# Side-chain swaps in a minibinder against mycobacterial Cfp30B

The site on the 27 kDa antigen Cfp30B from Mycobacterium posed a problem of mixed chemistry. Its strands presented aromatic and aliphatic side chains among charged and polar ones, so a binder had to cover nonpolar surface without leaving polar groups buried and unpaired.

Target sequence: MIGEAGSPVWHQLTTRDYRSVIDFYRQVFGWRTEQISDTDEFCYTTAWFDDQQLLGVMDGSSCLPEGVPSNWTIFFGAEDVDETLRVICDNGGSVVRAAENTPYGRLAAAADPMGVVFNLSSLQA

Starting minibinder, 77 residues: ERRPRSSPRERIRILLMVLMMSLWQFYTYFRRFAEEYASADPAARDPAAARLERFFRRFIRFIRAILKQILELMARQ

Modelled complex:
């Protein structure tokens, strides 16, 4: 269920092939998309699942560093981000970016024991 | 079929979220490149510095583009 602890609360695809990858996912999954921004410098599209927007696709051509491939990034929800980070560390993970408050909740970045990075976001409104 | 649409306020909220996430990601990439520079052999140091500088310039331009969209939407409210 969206919004529960550990559930994915946002996904972002940052891509050098913005238009073609959106067409791909429309073909594969039938995504209902909405363009949020469509300028020469910045393109962003979201996908709707019923009455919720749960992911975005960002044109990464100007923001992805050299050598960094197009990628999916995920945010898992946590009721208490600081406690979740402690549990992650207790289970062999690590903190990649310390928790900080933002207008969109408390955010952090962590890695699993194999070094795979994922993000945390608080579940509060 | 009803076509989903964000209100202008919801679009601004999404763009502010994207701005925040982009700044969040910038720190991660910047730290990686700064560590590469700091650990580079003398012969590799100038290329590493050039890559860091190009990344910073491209990212600033990208952030300005997001901010421009936000400001244009806010001006219409």

All structures and effects on binding were computed, and none was measured.

The binder began with an N-terminal loop near target Glu34. Its first helix crossed the strands bearing target Trp10, Phe42 and Tyr44, and its second ran past target Cys63 and Pro65. Each design was made from the best so far, termed the parent sequence, and its swaps were carried forward only if it ranked higher.

## P4G + F62M

Predicted binding was improved by P4G + F62M, and both swaps were kept. In helix 2, Met62 retained the phenylalanine's contacts with target Phe42, Met58 and Cys63 and also reached Glu41 and Ser62, perhaps because a flexible chain fitted this surface better. Binder loop position 4 remained peripheral, although its contribution was not isolated.

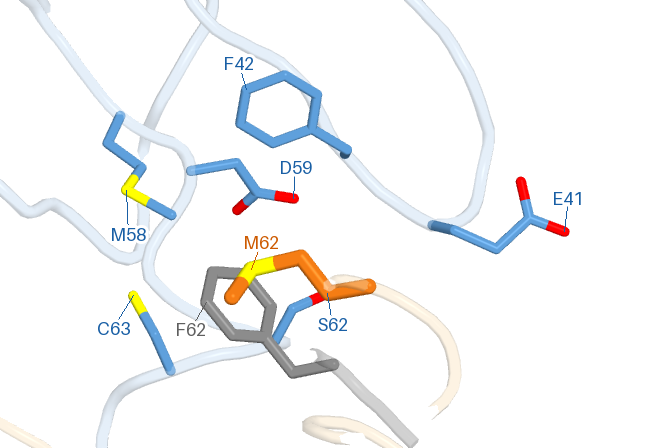
F62M, with the old side chain gray, the new one orange and target residues, including Phe42, Met58 and Cys63, blue. These views use one predicted model apiece and draw its polar contacts as dashes; the text goes by what most predictions agree on, which may be fewer bonds.

## R3H + Q25W

The R3H + Q25W design ranked lower. Binder Arg3 had formed a salt bridge with target Asp50, whereas the shorter, largely neutral histidine found no stable partner. In helix 1, Trp25 only grazed target Arg97, as the glutamine had.

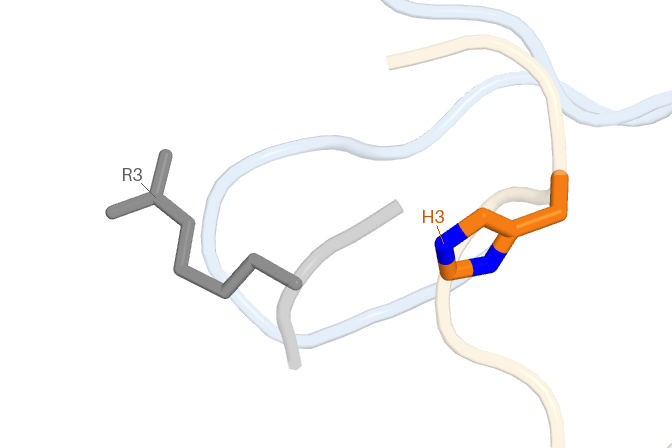
R3H, with the old binder overlaid on the new pose and no target residue near enough to draw.

## I14V + R61K

Together, I14V + R61K were predicted to be neutral and were not retained. In helix 1, the smaller Val14 lost target Thr46 but still rested against Ile36 and Tyr44, apparently preserving enough nonpolar contact. Lys61 in helix 2 loosened the contact with target Glu41.

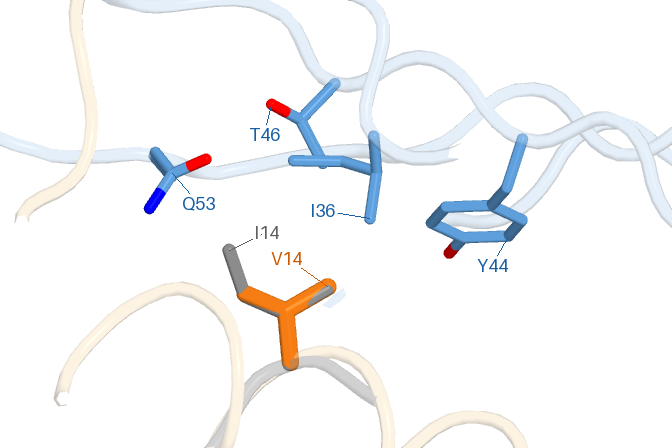
I14V beside target Ile36, Tyr44 and Thr46.

## V18Q + Y29L

With V18Q + Y29L, both in helix 1, predicted binding was greatly reduced. Binder Val18 had sat against target Phe42, Tyr44 and Met58. Glutamine gave up Met58 and hydrogen-bonded to target Gln12 and Tyr44, which may not have repaid the cost of stripping water from its amide. Binder Leu29 kept target Pro65 but lost Val68.

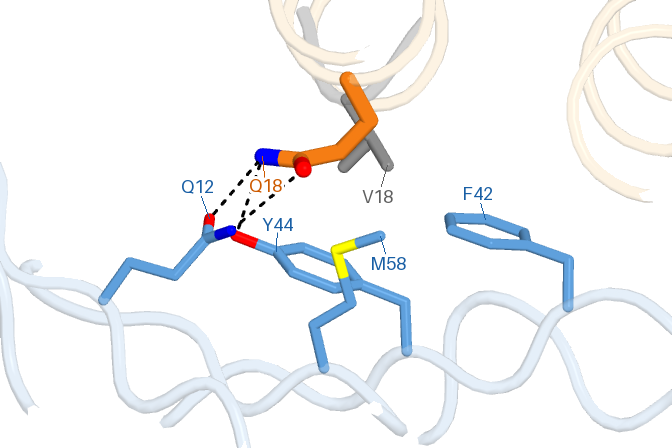
V18Q among target Gln12, Phe42, Tyr44 and Met58.

## R11Y + Q25A

R11Y + Q25A left predicted binding essentially unchanged, and the parent sequence stood. In helix 1, Tyr11 replaced the arginine's salt bridge to target Glu34 with a hydrogen bond and still covered Ile36, suggesting that the charge was dispensable. Binder position 25 stayed marginal.

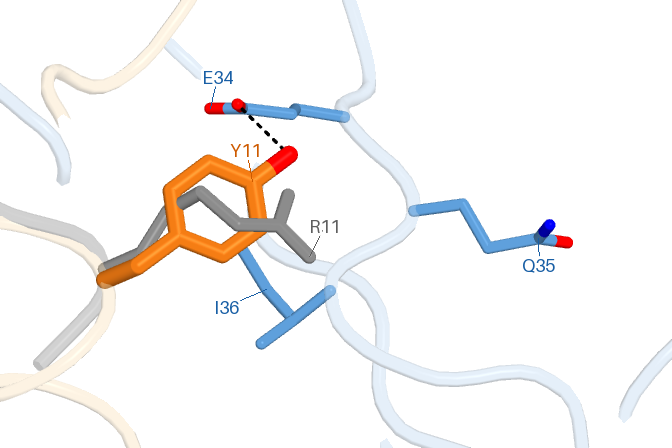
R11Y next to target Glu34, Gln35 and Ile36.

## R3L + I14N

The R3L + I14N pair was predicted to be strongly deleterious. The binder could not be placed reliably, so its new contacts were unknown. Leucine could not reproduce binder Arg3's salt bridge to target Asp50, and polar asparagine probably suited target Ile36 and Tyr44 less well than isoleucine had.

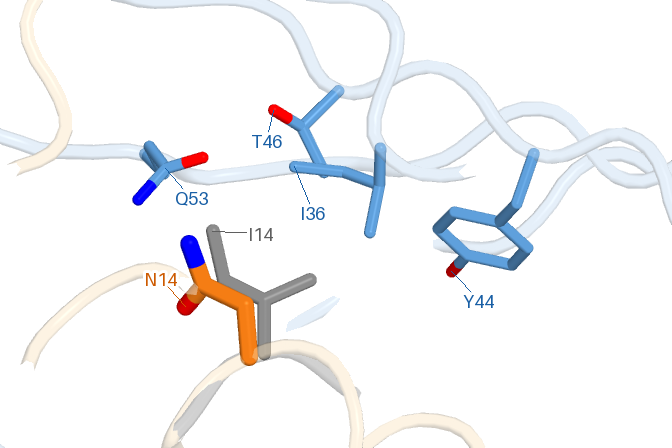
I14N with target Ile36, Tyr44, Thr46 and Gln53.

## R32D + L52A

R32D + L52A ranked higher and gave the new parent sequence. Neither binder position, in helix 1 and helix 2 respectively, held a persistent target contact before or after. Binder Arg3 gained a backbone hydrogen bond to target Arg32, but the contacts did not clearly explain the improvement.

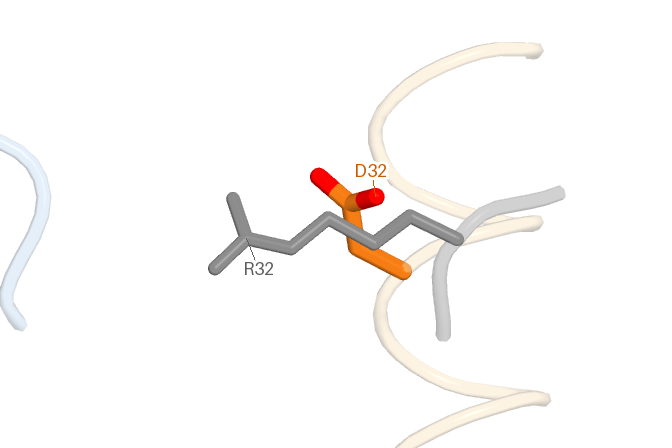
Binder swap R32D, with no target residue near enough to draw.

## R13E + I66Q

Predicted binding was reduced by R13E + I66Q. Gln66 in helix 2 still lay against target Phe42, but an amide was plausibly a poorer partner for that ring than isoleucine. Glu13 reversed a charge on helix 1 and gained only a glancing contact with target Tyr104.

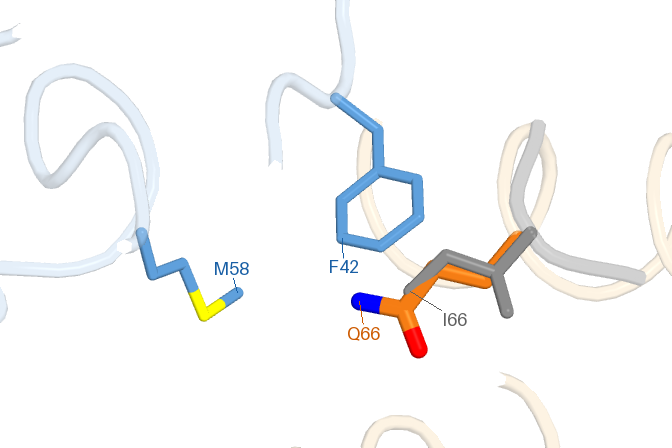
I66Q beside target Phe42 and Met58.

## I14V + V18W

The design carrying I14V + V18W ranked far lower. Binder Trp18 hydrogen-bonded to target Tyr44 but lost Phe42, and binder Val14 retained only Tyr44. Further along the helix, hydrogen bonds to target Arg97 disappeared. Since I14V had been tolerated earlier, the bulky indole was the likelier cause, possibly by shifting the helix.

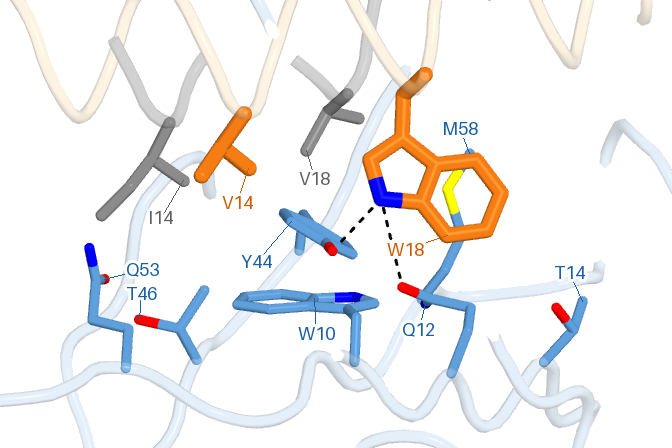
V18W and I14V among target Trp10, Gln12, Tyr44, Thr46 and Met58.

## M62F + I66F

A large reduction in predicted binding followed M62F + I66F. Binder Phe62 lost the methionine's contact with target Ser62, while binder Phe66 met target Phe42 as isoleucine had. Rigid rings a helical turn apart may have crowded each other, although the modest contact changes did not account for so large an effect.

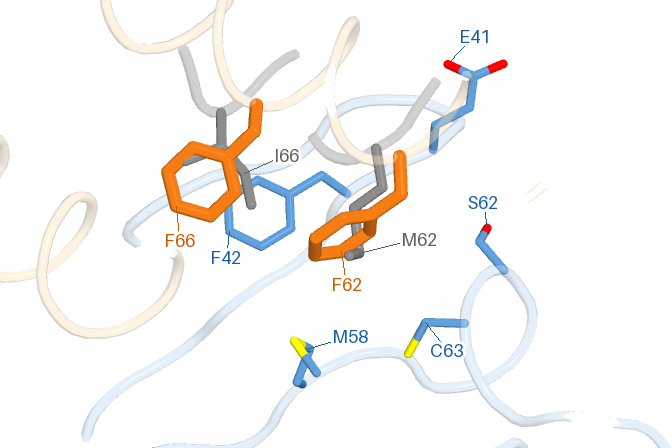
M62F and I66F against target Phe42, Met58, Ser62 and Cys63.

## R3P + S6L

The loop swaps R3P + S6L were predicted to be highly deleterious. Binder Ser6 had hydrogen-bonded to target Glu34 and Gln53, whereas leucine offered only packing, against target Glu34 and Trp48. Binder Pro3, which lacks an amide hydrogen, lost the arginine's backbone hydrogen bonds to target Arg32 and Asp50.

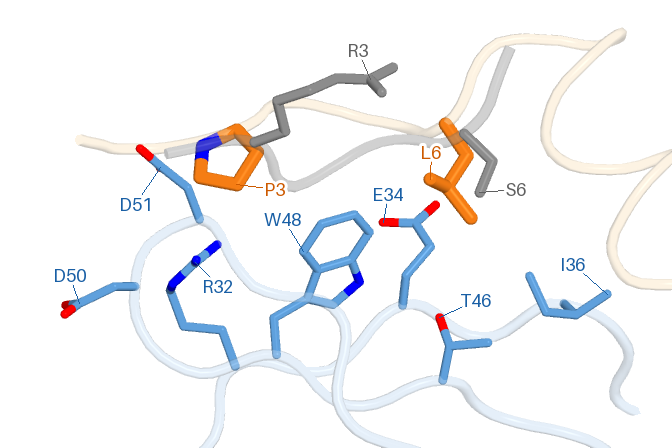
S6L and R3P near target Arg32, Glu34, Trp48 and Asp50.

## R5K + F55V

R5K + F55V ranked below the parent sequence. Phe55 in helix 2 had spanned target Cys63, Leu64 and Pro65, but valine reached only Pro65. Binder Lys5 preserved both the charge and the faint contacts of the arginine, making the lost ring the more probable explanation.

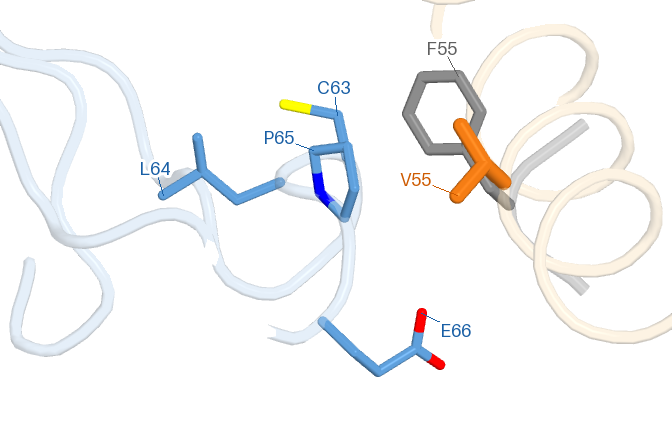
F55V beside target Cys63, Leu64 and Pro65.

## S6T + W24Q

With S6T + W24Q, predicted binding was reduced. Binder Thr6 kept the serine's hydrogen bonds. In helix 1, Gln24 lost the tryptophan's packing against target Leu107 and Ala108 and its backbone hydrogen bond to Arg97, suggesting that this patch favored a broad nonpolar side chain.

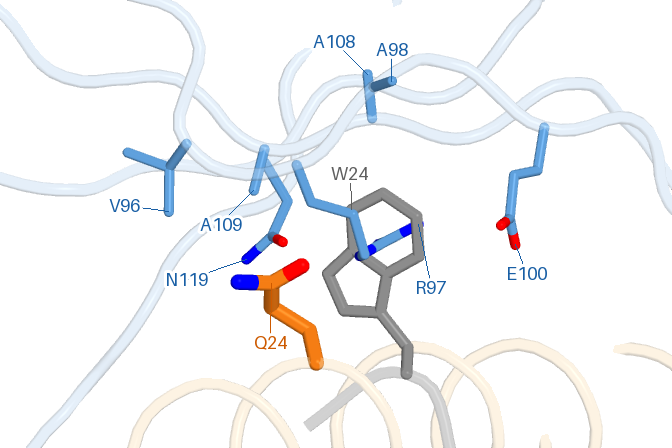
W24Q near target Arg97, Ala108, Ala109 and Asn119.

## M20A + Y27K

M20A + Y27K, both in helix 1, were predicted to be beneficial and entered the parent sequence. Binder Tyr27 had leaned on target Arg97, whereas lysine formed a salt bridge with target Glu100. Binder Ala20 surrendered most of the methionine's contact with target Tyr104. The new charge pair was a plausible source of the gain, but neither swap was tested alone.

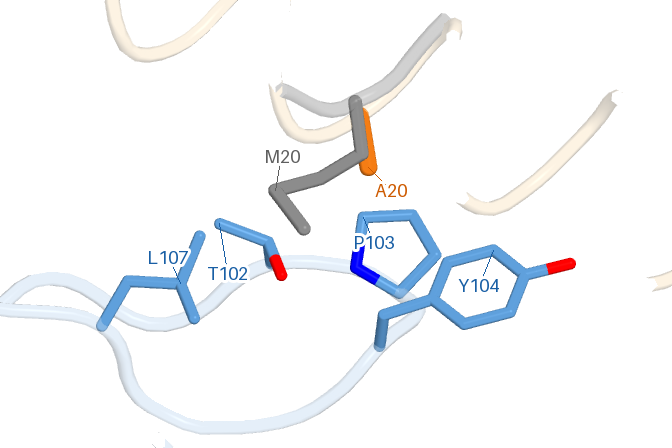
M20A beside target Thr102, Pro103, Tyr104 and Leu107.

## S6G + A20S

The S6G + A20S design ranked lower. Binder Gly6 kept the backbone hydrogen bond to target Glu34 but had no hydroxyl for the side-chain bonds to Glu34 and Gln53. A new hydrogen bond from binder Ser20 to the backbone of target Tyr104 apparently did not compensate.

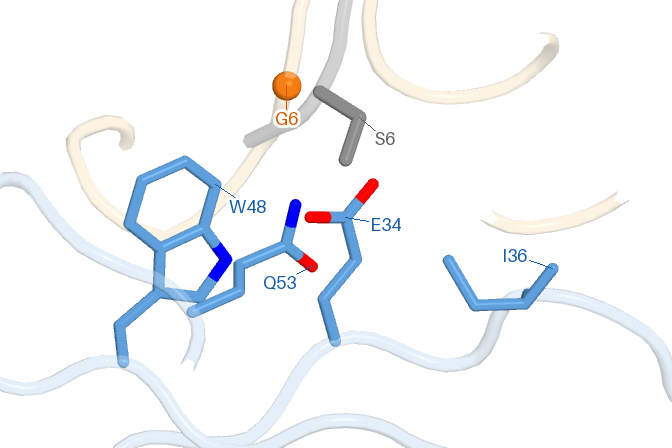
S6G near target Glu34, Trp48 and Gln53.

## R3Q + F33V

R3Q + F33V reduced predicted binding. Binder Arg3 had engaged target Arg32, Trp48, Asp50 and Asp51, and Phe33 in helix 1 had covered target Pro65. Neither shorter replacement maintained any contact, so either loss could have mattered.

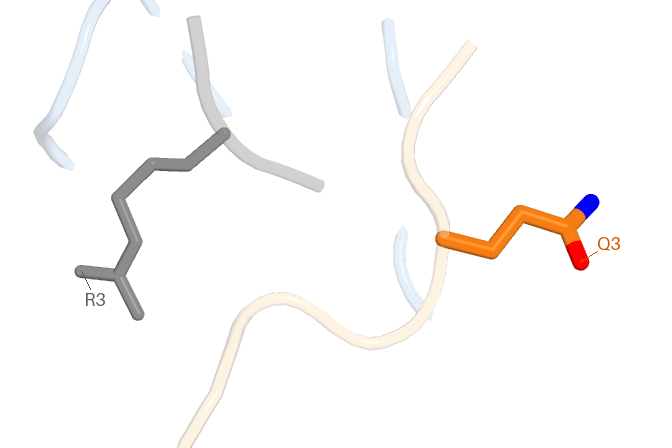
R3Q, with the old binder superposed on the new pose and no target residue within drawing distance.

## A20L + W24M

The combination A20L + W24M was predicted to be deleterious. Binder Met24 kept target Arg97 and Leu107 but lost Phe75, Ala108, Ala109 and Asn119, suggesting that hydrophobicity alone could not replace the indole's breadth. Binder Leu20 reached further than alanine, settling against target Thr102 and Pro103.

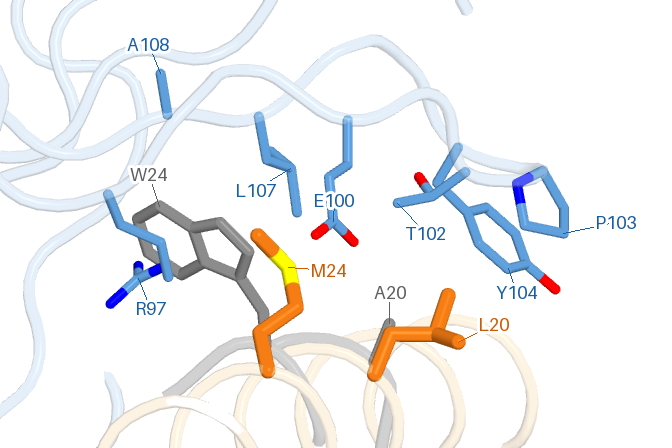
W24M and A20L among target Arg97, Thr102, Pro103 and Leu107.

## R3N + R11W

R3N + R11W ranked lower than the parent sequence. Binder Trp11 exchanged the salt bridge to target Glu34 for a hydrogen bond, much as the tolerated tyrosine had. This pointed tentatively to binder Asn3, which lost the arginine's backbone bonds and packing and merely brushed target Arg32.

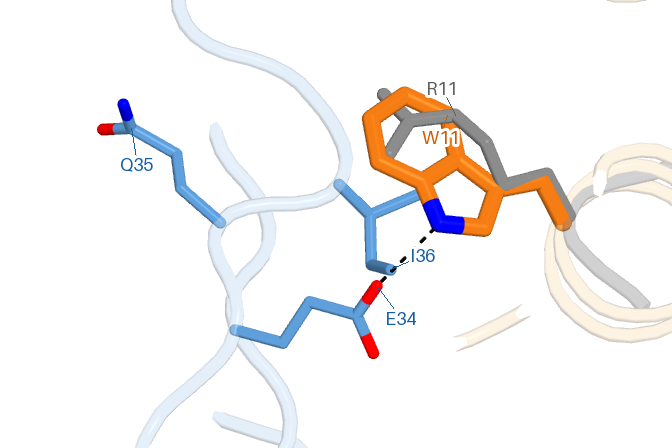
R11W beside target Glu34, Gln35 and Ile36.

## R3L + R11K

Predicted binding was reduced with R3L + R11K. Binder Leu3 lost the arginine's hold on target Trp48, Asp50 and Asp51. Binder Lys11, though still positive, kept neither the salt bridge to target Glu34 nor the hydrogen bond to the Ile36 backbone, perhaps for want of arginine's reach.

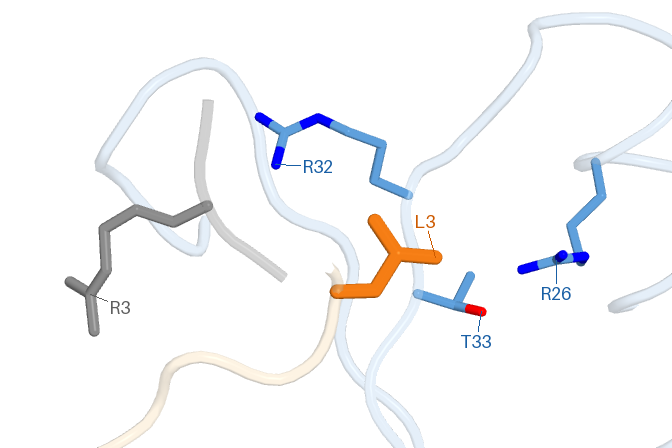
R3L near target Arg26, Arg32 and Thr33, with the old binder overlaid on the new pose.

## The final design and the preferences of the site

The best design combined P4G + M20A + Y27K + R32D + L52A + F62M. It ranked far higher than the starting binder, and its interface was predicted with confidence.

Final sequence: ERRGRSSPRERIRILLMVLAMSLWQFKTYFRDFAEEYASADPAARDPAAARAERFFRRFIRMIRAILKQILELMARQ

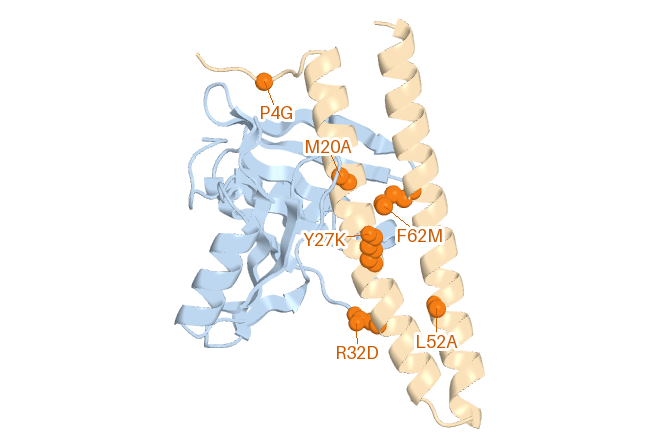
The final complex, with the target pale blue, the binder pale orange and side chains that differ from the start as orange spheres.

Because swaps came in pairs, preferences at single positions remained inferences. On binder helix 1, the predictions favored compact aliphatic residues at positions 14 and 18 against target Tyr44, and tryptophan at 24 across target Arg97, Leu107 and Ala108. On helix 2, they favored methionine at 62 with isoleucine at 66 over target Phe42. Phenylalanines at binder positions 33 and 55 suited the loop around target Pro65.

Around this nonpolar center, the predictions favored binder Arg3 along target Trp48 and Asp50, a small hydroxyl side chain at binder position 6 for target Glu34 and Gln53, and binder Lys27 opposite target Glu100, accompanied by alanine at binder position 20. Binder position 11 accepted arginine or tyrosine. The predictions disfavored designs that put amides in the nonpolar center, added aromatic bulk at binder position 18 or at 62 and 66 together, removed the rings at 24, 33 or 55, or stripped the N-terminal loop of its hydrogen bonds.